Fitting a nanobody to ArsD, one question at a time

The target is ArsD, a bacterial protein from the arsenical resistance operon.

Target sequence: MKIEFYEPAMCCTTGLCGPSVDERLVRLNEDLRRLQAEEPGITVERYAINQRPFKFRDNADVYKLVTANGKKILPVTTVDGKVVKTRNYPSYDEMRAELDRGTHES

Starting nanobody: QVQLQESGGGSVQAGGSLKLSCAASGRDTNLDIFGWFRQAPGQDREFVATIDRSGSTNYADSVKGRFTISRDNAKNTGYLQMNSLKPEDTAVYYCAALRFEDDDTLRLDFYWGQGTQVTVSS

The two are predicted to dock like this:
Amino acid sequence: MKIEFYEPAMCCTTGLCGPSVDERLVRLNEDLRRLQAEEPGITVERYAINQRPFKFRDNADVYKLVTANGKKILPVTTVDGKVVKTRNYPSYDEMRAELDRGTHES
Amino acid sequence: QVQLQESGGGSVQAGGSLKLSCAASGRDTNLDIFGWFRQAPGQDREFVATIDRSGSTNYADSVKGRFTISRDNAKNTGYLQMNSLKPEDTAVYYCAALRFEDDDTLRLDFYWGQGTQVTVSS
Repeated sequence: MKIEFYEPAMCCTTGLCGPSVDERLVRLNEDLRRLQAEEPGITVERYAINQRPFKFRDNADVYKLVTANGKKILPVTTVDGKVVKTRNYPSYDEMRAELDRGTHES
Repeated sequence: QVQLQESGGGSVQAGGSLKLSCAASGRDTNLDIFGWFRQAPGQDREFVATIDRSGSTNYADSVKGRFTISRDNAKNTGYLQMNSLKPEDTAVYYCAALRFEDDDTLRLDFYWGQGTQVTVSS
């Protein structure tokens, strides 16, 4: 199970390079740590457009969303390549629900 | 509107070094990202490295510590220094570049070079 985040331009790997800390990124990091501890088989990858721009082309659905909607669509989250959230980061509960849905489709 | 021309490919023995260049020409050569990809016969194109305008870099795990990407913004040129080359590095190497808008609309204008062959013999 793979969760991928397609994120707006960041001046550093954490995105914490302005005068204030982005609480959404702090919460995301905490939620991901919790989720990975509960589900150690998941893979999480993060792609800022200024750091991993070519990843945005590799997923056709993400590419279409970004080119049609512009940077306002970011962040975009996929689970196993399927878009599950746009314009904001998913909460822990939203990520948990997607992972549970994937487990039940067998 | 942008053309990319790779140079510096060739044949070397294992353990050798090569430096690839990618010169950008045309209109709007103010590129945000330079990148390198490679493709060996019968395999999918593989990401190698990227460098952004500020000089921040990313590498594939298979090349970390051996390859160094750089850019000269005044010359609109990207570079890939390849050290400690292995036979598995044999591929056609493609320069890539991206220009994106910094407004409410995000355009992803991807440009690709024609490729340069790198052959590493054992």

The site on ArsD includes the helical residues Pro53, Phe54, Arg57, Tyr63, Val66, Thr67 and Lys71, with loop residues such as Cys11, Ile49, Asn50, Gln51 and Gly70. Numbering is sequential along each chain and follows no antibody scheme. Every structure and binding effect here is computed, not measured.

Each variant is compared with the parent, the best design so far. All changes are in the nanobody, whose binding loops are CDR1, CDR2 and CDR3. The first parent is the starting nanobody, which the prediction cannot place reliably on ArsD.

Problem. Would a variant with isoleucine in place of Leu106, in CDR3, be expected to bind less well than the parent?

Solution. No, comparable binding is predicted. The change only moves a branch within a hydrophobic side chain, and neither design settles on the target. The parent stays.

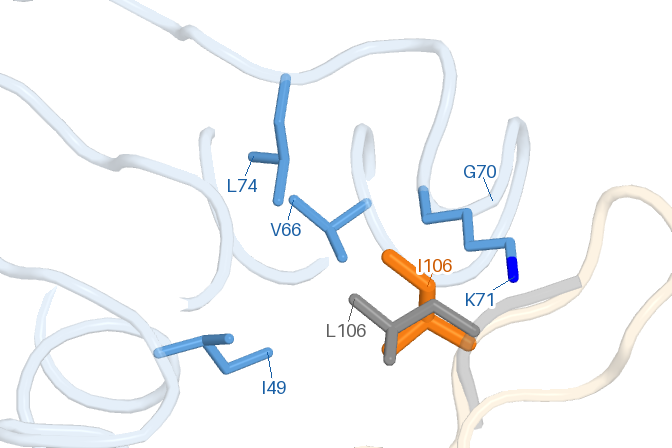
Isoleucine in place of Leu106 with the target's Ile49, Val66, Gly70, Lys71 and Leu74; old side chains are gray, new ones orange and target residues blue. Dashes in these pictures mark polar contacts in a single prediction; the text follows the consensus of the predictions, so the two can differ.

Problem. Say we engineer tryptophan in place of Leu98, in CDR3. Gain, loss, or no real change in predicted binding?

Solution. A predicted loss, so Leu98 stays. The large indole ring may be hard to accommodate, but neither design has a dependable pose, so no contacts can confirm this.

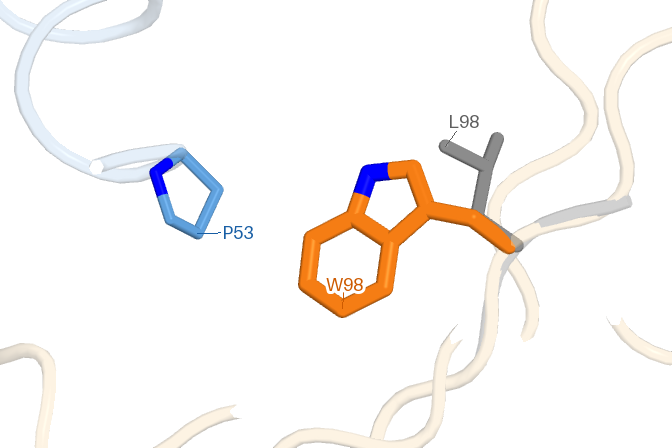
Tryptophan in place of Leu98 with the target's Pro53, the parent laid onto the variant's pose.

Problem. Does predicted binding survive lysine in place of Asn58, in CDR2, together with asparagine in place of Phe100, in CDR3?

Solution. No, it is predicted to weaken, and both are dropped. One change adds a positive charge and the other removes an aromatic ring. With the pose still uncertain, neither can be singled out.

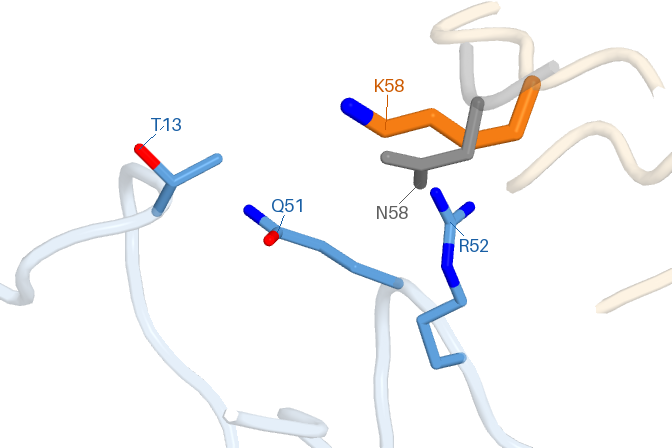
Lysine in place of Asn58 with the target's Thr13, Gln51 and Arg52.

Problem. Determine whether computed binding rises with valine in place of Leu98, in CDR3.

Solution. Yes, it rises in the prediction, and this variant becomes the parent. The nanobody now takes a definite pose, with Val98 resting against the target's Pro53 and Phe54. Valine does better than leucine, and tryptophan worse, which suggests that this nonpolar spot suits a compact side chain.

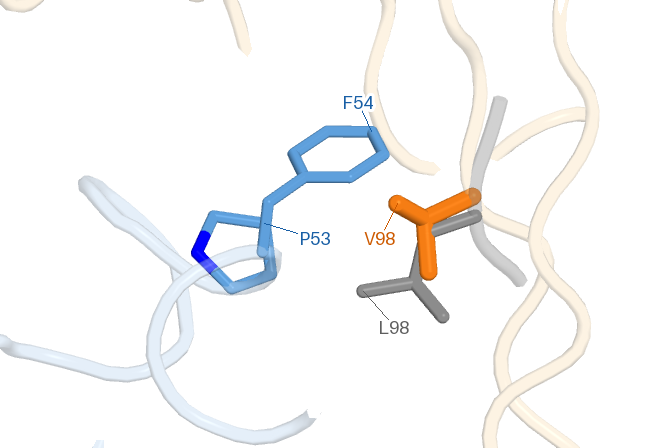
Valine in place of Leu98 with the target's Pro53 and Phe54.

Problem. Give me a call on leucine in place of Ile33, in CDR1, with tryptophan in place of Phe110, in CDR3: keep, cut, or indifferent?

Solution. Cut; predicted binding worsens sharply. In the parent, Ile33 leans on the target's Pro53, while Phe110 lies against the target's Pro53, Phe54, Arg57 and Tyr63. The variant has no reliable pose. Reshaping both side chains around the same proline may spoil a close fit, though their separate effects are unknown.

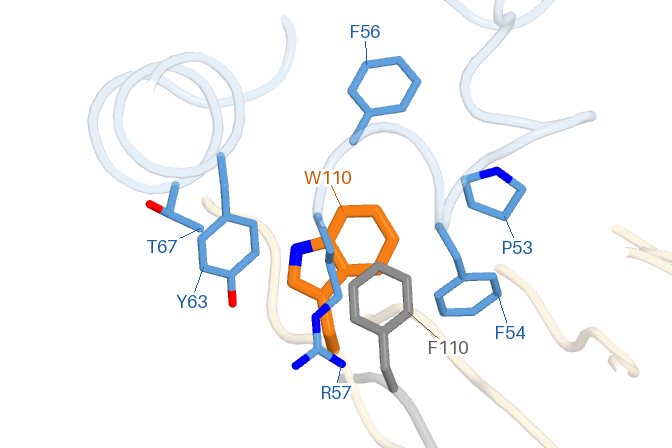
Tryptophan in place of Phe110 with the target's Pro53, Phe54, Phe56, Arg57, Tyr63 and Thr67.

Problem. Does tyrosine in place of Asp52, in CDR2, with proline in place of Leu106, in CDR3, improve modelled binding?

Solution. No, predicted binding is much worse, and the parent stays. Asp52 makes no consistent contact in this parent, but Leu106 nestles among the target's Ile49, Val66, Gly70, Lys71 and Leu74. The variant loses its defined pose. Proline shortens that hydrophobic reach and constrains the backbone, though the bulky tyrosine could also be responsible.

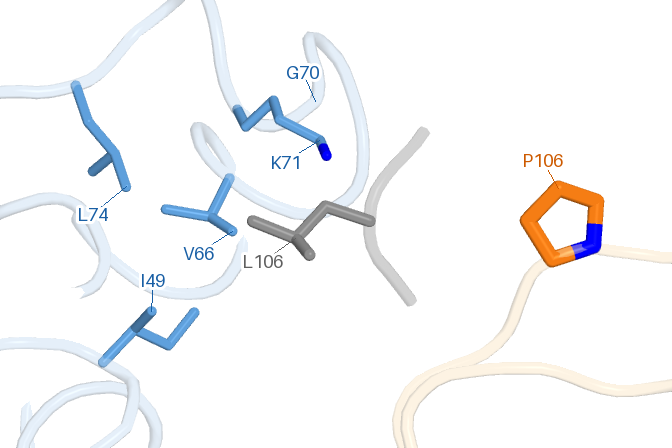
Proline in place of Leu106 with the target's Ile49, Val66, Gly70, Lys71 and Leu74, the variant laid onto the parent's pose.

Problem. Would a variant with tyrosine in place of Ala97, in CDR3, be expected to bind less well than the parent?

Solution. Yes, weaker binding is predicted, so Ala97 stays. Both side chains only graze the target's Phe54, and the contacts do not explain the loss. The ring may crowd the base of the nanobody's own loop.

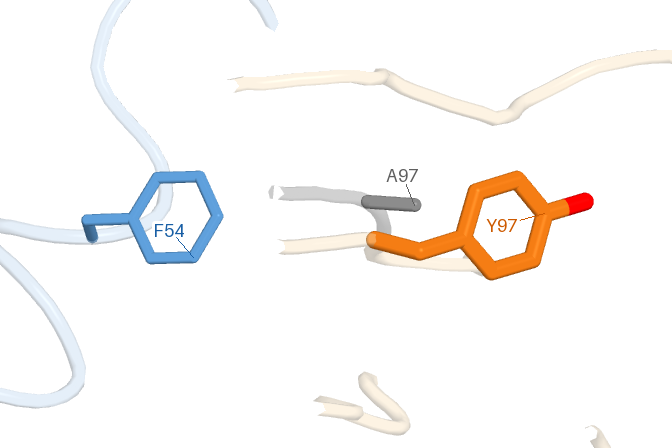
Tyrosine in place of Ala97 with the target's Phe54.

Problem. Say we engineer isoleucine in place of Thr105 and leucine in place of Phe110, both in CDR3. Gain, loss, or no real change?

Solution. A loss is predicted, and neither is kept. Thr105 only brushes the target's Val66 and Gly70, whereas Phe110 covers the patch from Pro53 to Tyr63. The variant cannot be placed with confidence. Leucine may be a poor substitute for a flat ring among aromatic neighbours, but the isoleucine could contribute too.

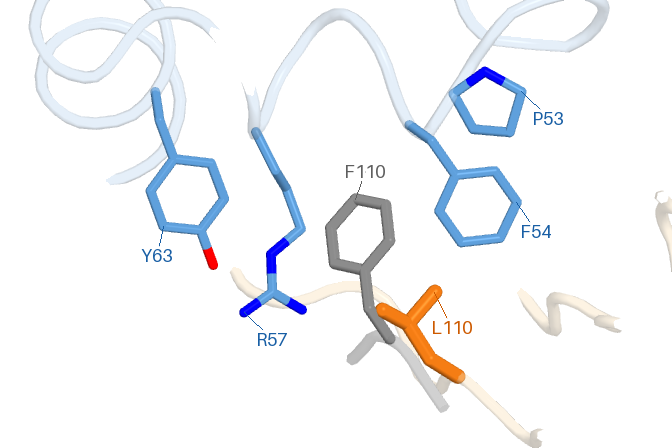
Leucine in place of Phe110 with the target's Pro53, Phe54, Arg57 and Tyr63.

Problem. Does predicted binding survive asparagine in place of Thr105 with tryptophan in place of Phe110, both in CDR3?

Solution. No, computed binding weakens, and the parent stays. The light touch of Thr105 and the broad packing of Phe110 again give way to an uncertain pose. Every variant replacing Phe110 has fared worse, hinting that phenylalanine has the size and shape this patch suits, although each carries another change.

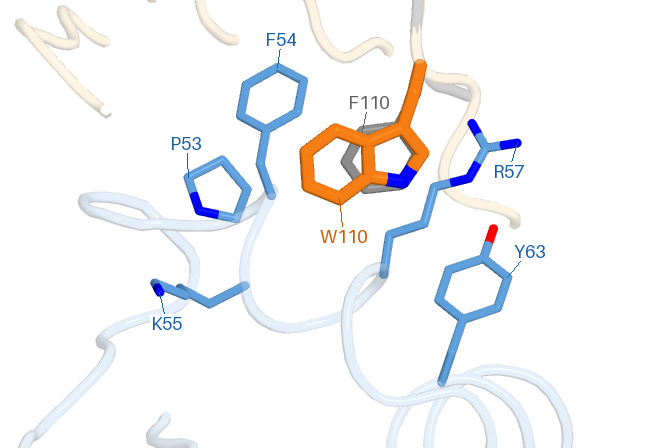
Tryptophan in place of Phe110 with the target's Pro53, Phe54, Lys55, Arg57 and Tyr63, the variant laid onto the parent's pose.

Problem. Determine whether computed binding rises with asparagine in place of Asp104 and glutamine in place of Thr105, both in CDR3.

Solution. No, predicted binding stays flat, and the parent is retained. Asp104 skims the target's Asn69, Gly70 and Lys71, while Asn104 skims only Lys71. Gln105 gives up threonine's faint contact with the target's Val66 and Gly70. These side chains apparently contribute little in this pose.

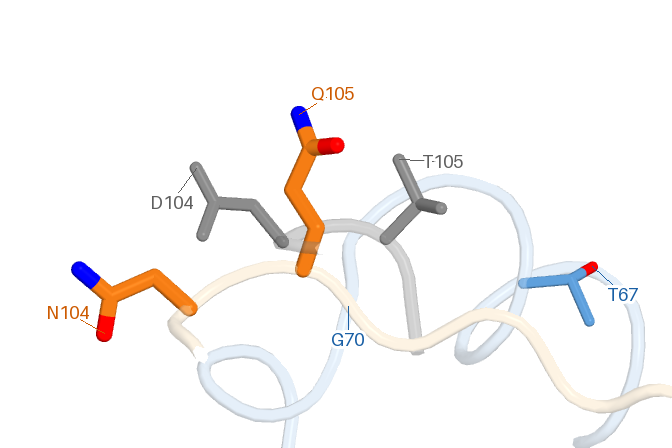
Asparagine in place of Asp104 and glutamine in place of Thr105, with the target's Thr67 and Gly70.

Problem. Give me a call on methionine in place of Leu108, in CDR3: keep, cut, or indifferent?

Solution. Keep; predicted binding improves greatly, making this the parent. Like leucine, methionine presses against the target's Ile49 and Tyr63, and its backbone hydrogen bonds to Tyr63. Elsewhere, the nanobody's Asp103 gains a backbone hydrogen bond to the target's Lys71. Such similar contacts explain little of so large a gain. Perhaps the flexible, unbranched chain fits the same surface more comfortably and lets the loop settle.

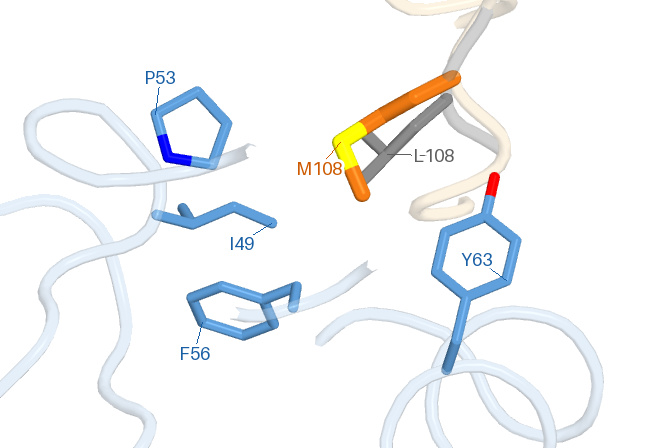
Methionine in place of Leu108 with the target's Ile49, Pro53, Phe56 and Tyr63.

Problem. Does aspartate in place of Leu106 with methionine in place of Arg107, both in CDR3, improve modelled binding?

Solution. No, it makes predicted binding worse, and both are dropped. Leu106 sits against the target's Ile49, Gly70, Lys71 and Leu74, but Asp106 holds no lasting contact. Met107 meets the target's Val66, Gly70 and Lys71, whereas Arg107 meets Thr67. The nanobody's Asp103 and Asp104 also lose their backbone hydrogen bonds to Lys71. A charge probably suits leucine's largely nonpolar niche poorly, although the changes are not tested apart.

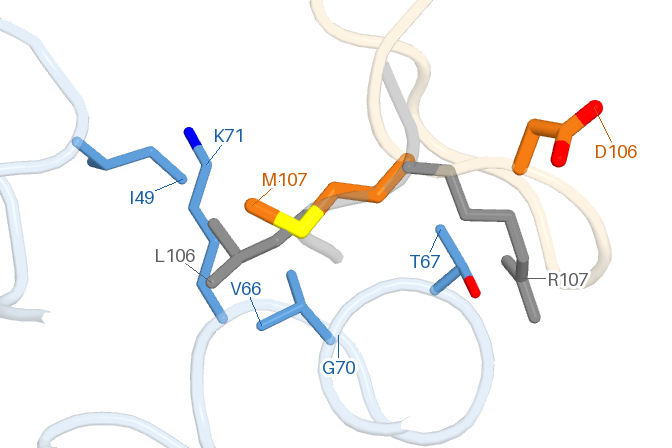
Aspartate in place of Leu106 and methionine in place of Arg107, with the target's Ile49, Val66, Thr67, Gly70 and Lys71, the parent laid onto the variant's pose.

Problem. Would a variant with threonine in place of Asp52, in CDR2, be expected to bind less well than the parent?

Solution. Yes, far weaker binding is predicted, so Asp52 stays. In this parent it hydrogen bonds to the target's Asn50, which threonine scarcely reaches. The nanobody's Asp104 gains a salt bridge with the target's Lys71, while Asp103 loses its backbone hydrogen bond there. Aspartate's carboxylate seems important, consistent with the poor showing of the variant carrying tyrosine here.

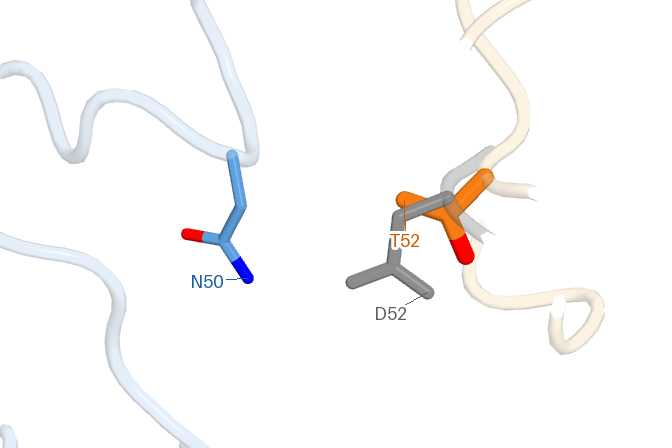
Threonine in place of Asp52 with the target's Asn50.

Problem. Say we engineer proline in place of Asp104 and glycine in place of Thr105, both in CDR3. Gain, loss, or no real change?

Solution. A predicted gain, and this variant becomes the parent. Asp104's backbone hydrogen bond with the target's Lys71 disappears, as does Asp103's, and Pro104 just brushes the target's Ala68. Gly105 runs lightly along the target from Thr67 to Gly70, where threonine grazes only Gly70. The nanobody's Leu106 leaves Ile49 and Gly70 but forms a backbone-to-backbone hydrogen bond with the target's Thr67, and Met108 gains contact with Val66. Rigid proline beside flexible glycine may favor a turn that seats the loop better; the credit belongs to the pair.

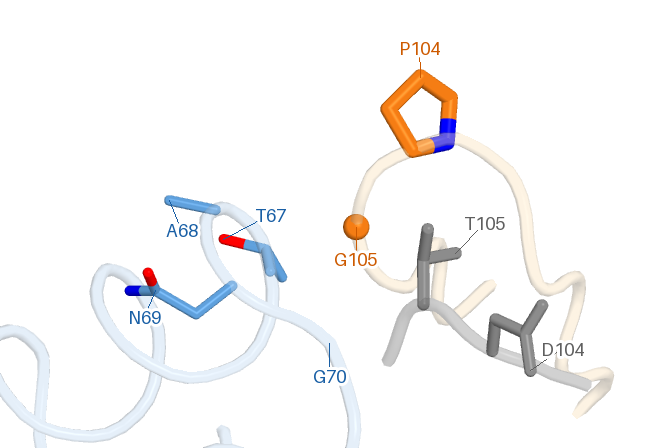
Proline in place of Asp104 and glycine in place of Thr105, with the target's Thr67, Ala68, Asn69 and Gly70, the parent laid onto the variant's pose.

Problem. Does predicted binding survive aspartate in place of Asn58, in CDR2?

Solution. Yes, it is predicted to remain intact, without improving, so the parent stays. Both residues lie against the target's Gln51. They are nearly the same shape, and the added negative charge appears to make little difference.

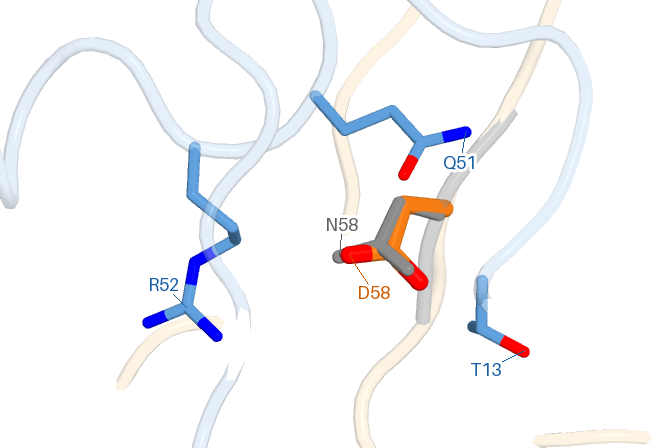
Aspartate in place of Asn58 with the target's Thr13, Gln51 and Arg52.

Problem. Determine whether computed binding rises with valine in place of Ile33, in CDR1.

Solution. No, computed binding stays flat, and Ile33 remains. Either residue contacts the target's Asn50 and Pro53. The nanobody's Asp52 gains packing against Asn50, and Met108 trades the target's Val66 for Ile49. Valine keeps isoleucine's branch near the backbone, which may be enough here.

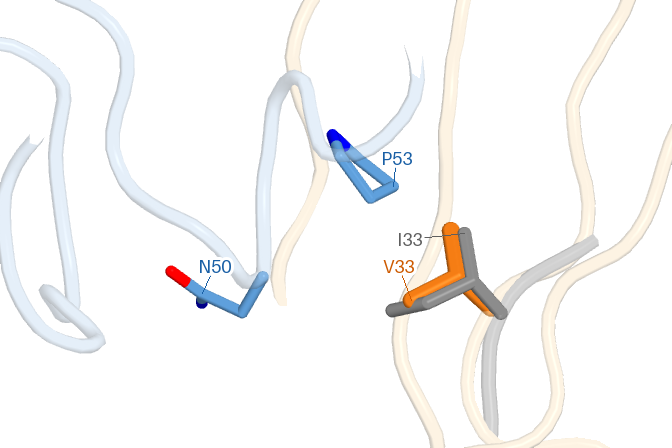
Valine in place of Ile33 with the target's Asn50 and Pro53.

Problem. Give me a call on valine in place of Ile33, in CDR1, with glutamate in place of Asp102, in CDR3: keep, cut, or indifferent?

Solution. Indifferent; predicted binding is flat, and the parent stands. Val33 keeps the same contacts, with the same shifts at Asp52 and Met108. The longer Glu102 lies against the target's Lys71 and forms a salt bridge, where aspartate hardly touches. Since valine alone is neutral, the bridge seems to add little, perhaps because water competes for both charges.

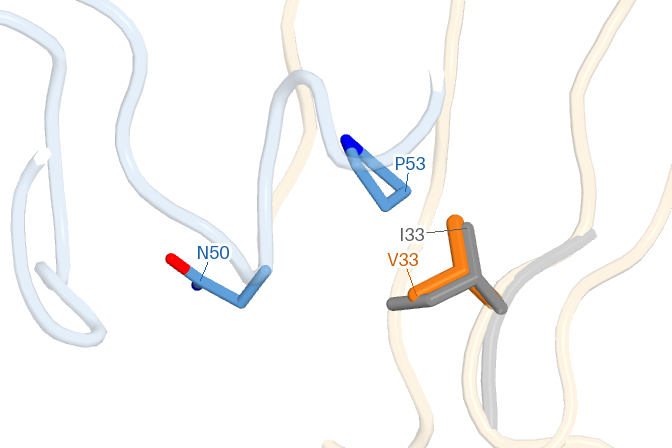
Valine in place of Ile33 with the target's Asn50 and Pro53.

Problem. Does serine in place of Ala97, in CDR3, improve modelled binding?

Solution. No, the prediction is roughly neutral, and Ala97 stays. Both residues make only glancing contact with the target's Phe54. Given the loss with tyrosine, small size seems to matter more here than polarity.

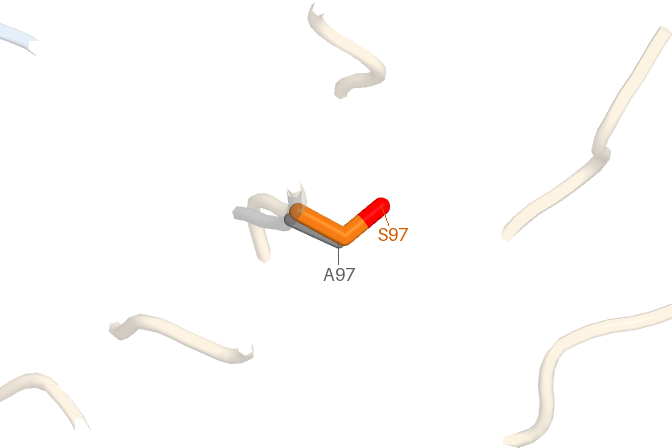
Serine in place of Ala97, with no target residue close enough to be drawn.

The best design carries valine in place of Leu98, proline in place of Asp104, glycine in place of Thr105 and methionine in place of Leu108. It is predicted to bind far better than the starting nanobody, with moderate confidence in the modelled interface.

Final nanobody: QVQLQESGGGSVQAGGSLKLSCAASGRDTNLDIFGWFRQAPGQDREFVATIDRSGSTNYADSVKGRFTISRDNAKNTGYLQMNSLKPEDTAVYYCAAVRFEDDPGLRMDFYWGQGTQVTVSS

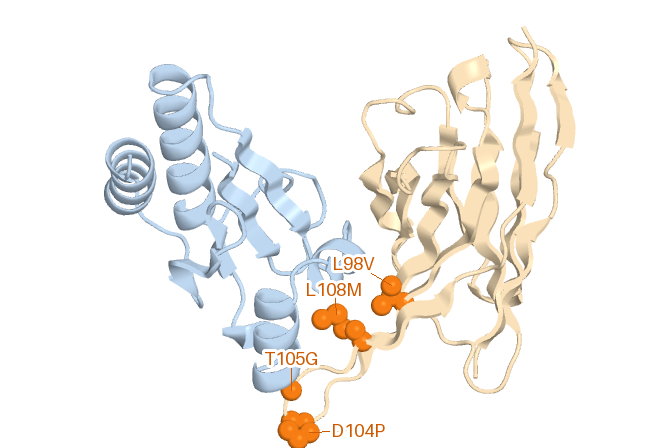
The whole final complex, with ArsD pale blue, the nanobody pale orange and side chains that differ from the start as orange spheres.

The predictions favor a binder that covers the target's Pro53 and Phe54 with closely fitted hydrophobic groups: compact valine at 98, isoleucine or valine at 33, and phenylalanine at 110, which also reaches the target's Arg57 and Tyr63. The nanobody's Ala96 and framework residues Phe37 and Trp112 gather around Phe54 too. Along the target's Tyr63 to Lys71, the predictions favor flexible methionine at 108, hydrophobic leucine at 106 and proline with glycine at 104 and 105, with backbone hydrogen bonds to Tyr63 and Thr67. The nanobody's Phe100 adds contact with the target's Ile49.

On the polar side, they favor aspartate at 52, hydrogen bonded to the target's Asn50. The nanobody's Thr50 and Ser56 bond to the backbones of the target's Gln51 and Cys11, respectively, though neither is varied.

The predictions disfavor large rings at 97 and 98 and threonine at 52. Less certainly, because these come from paired changes, they disfavor replacing Phe110 or putting proline or aspartate at 106. A new salt bridge to the target's Lys71 brings no predicted gain in either variant that forms one.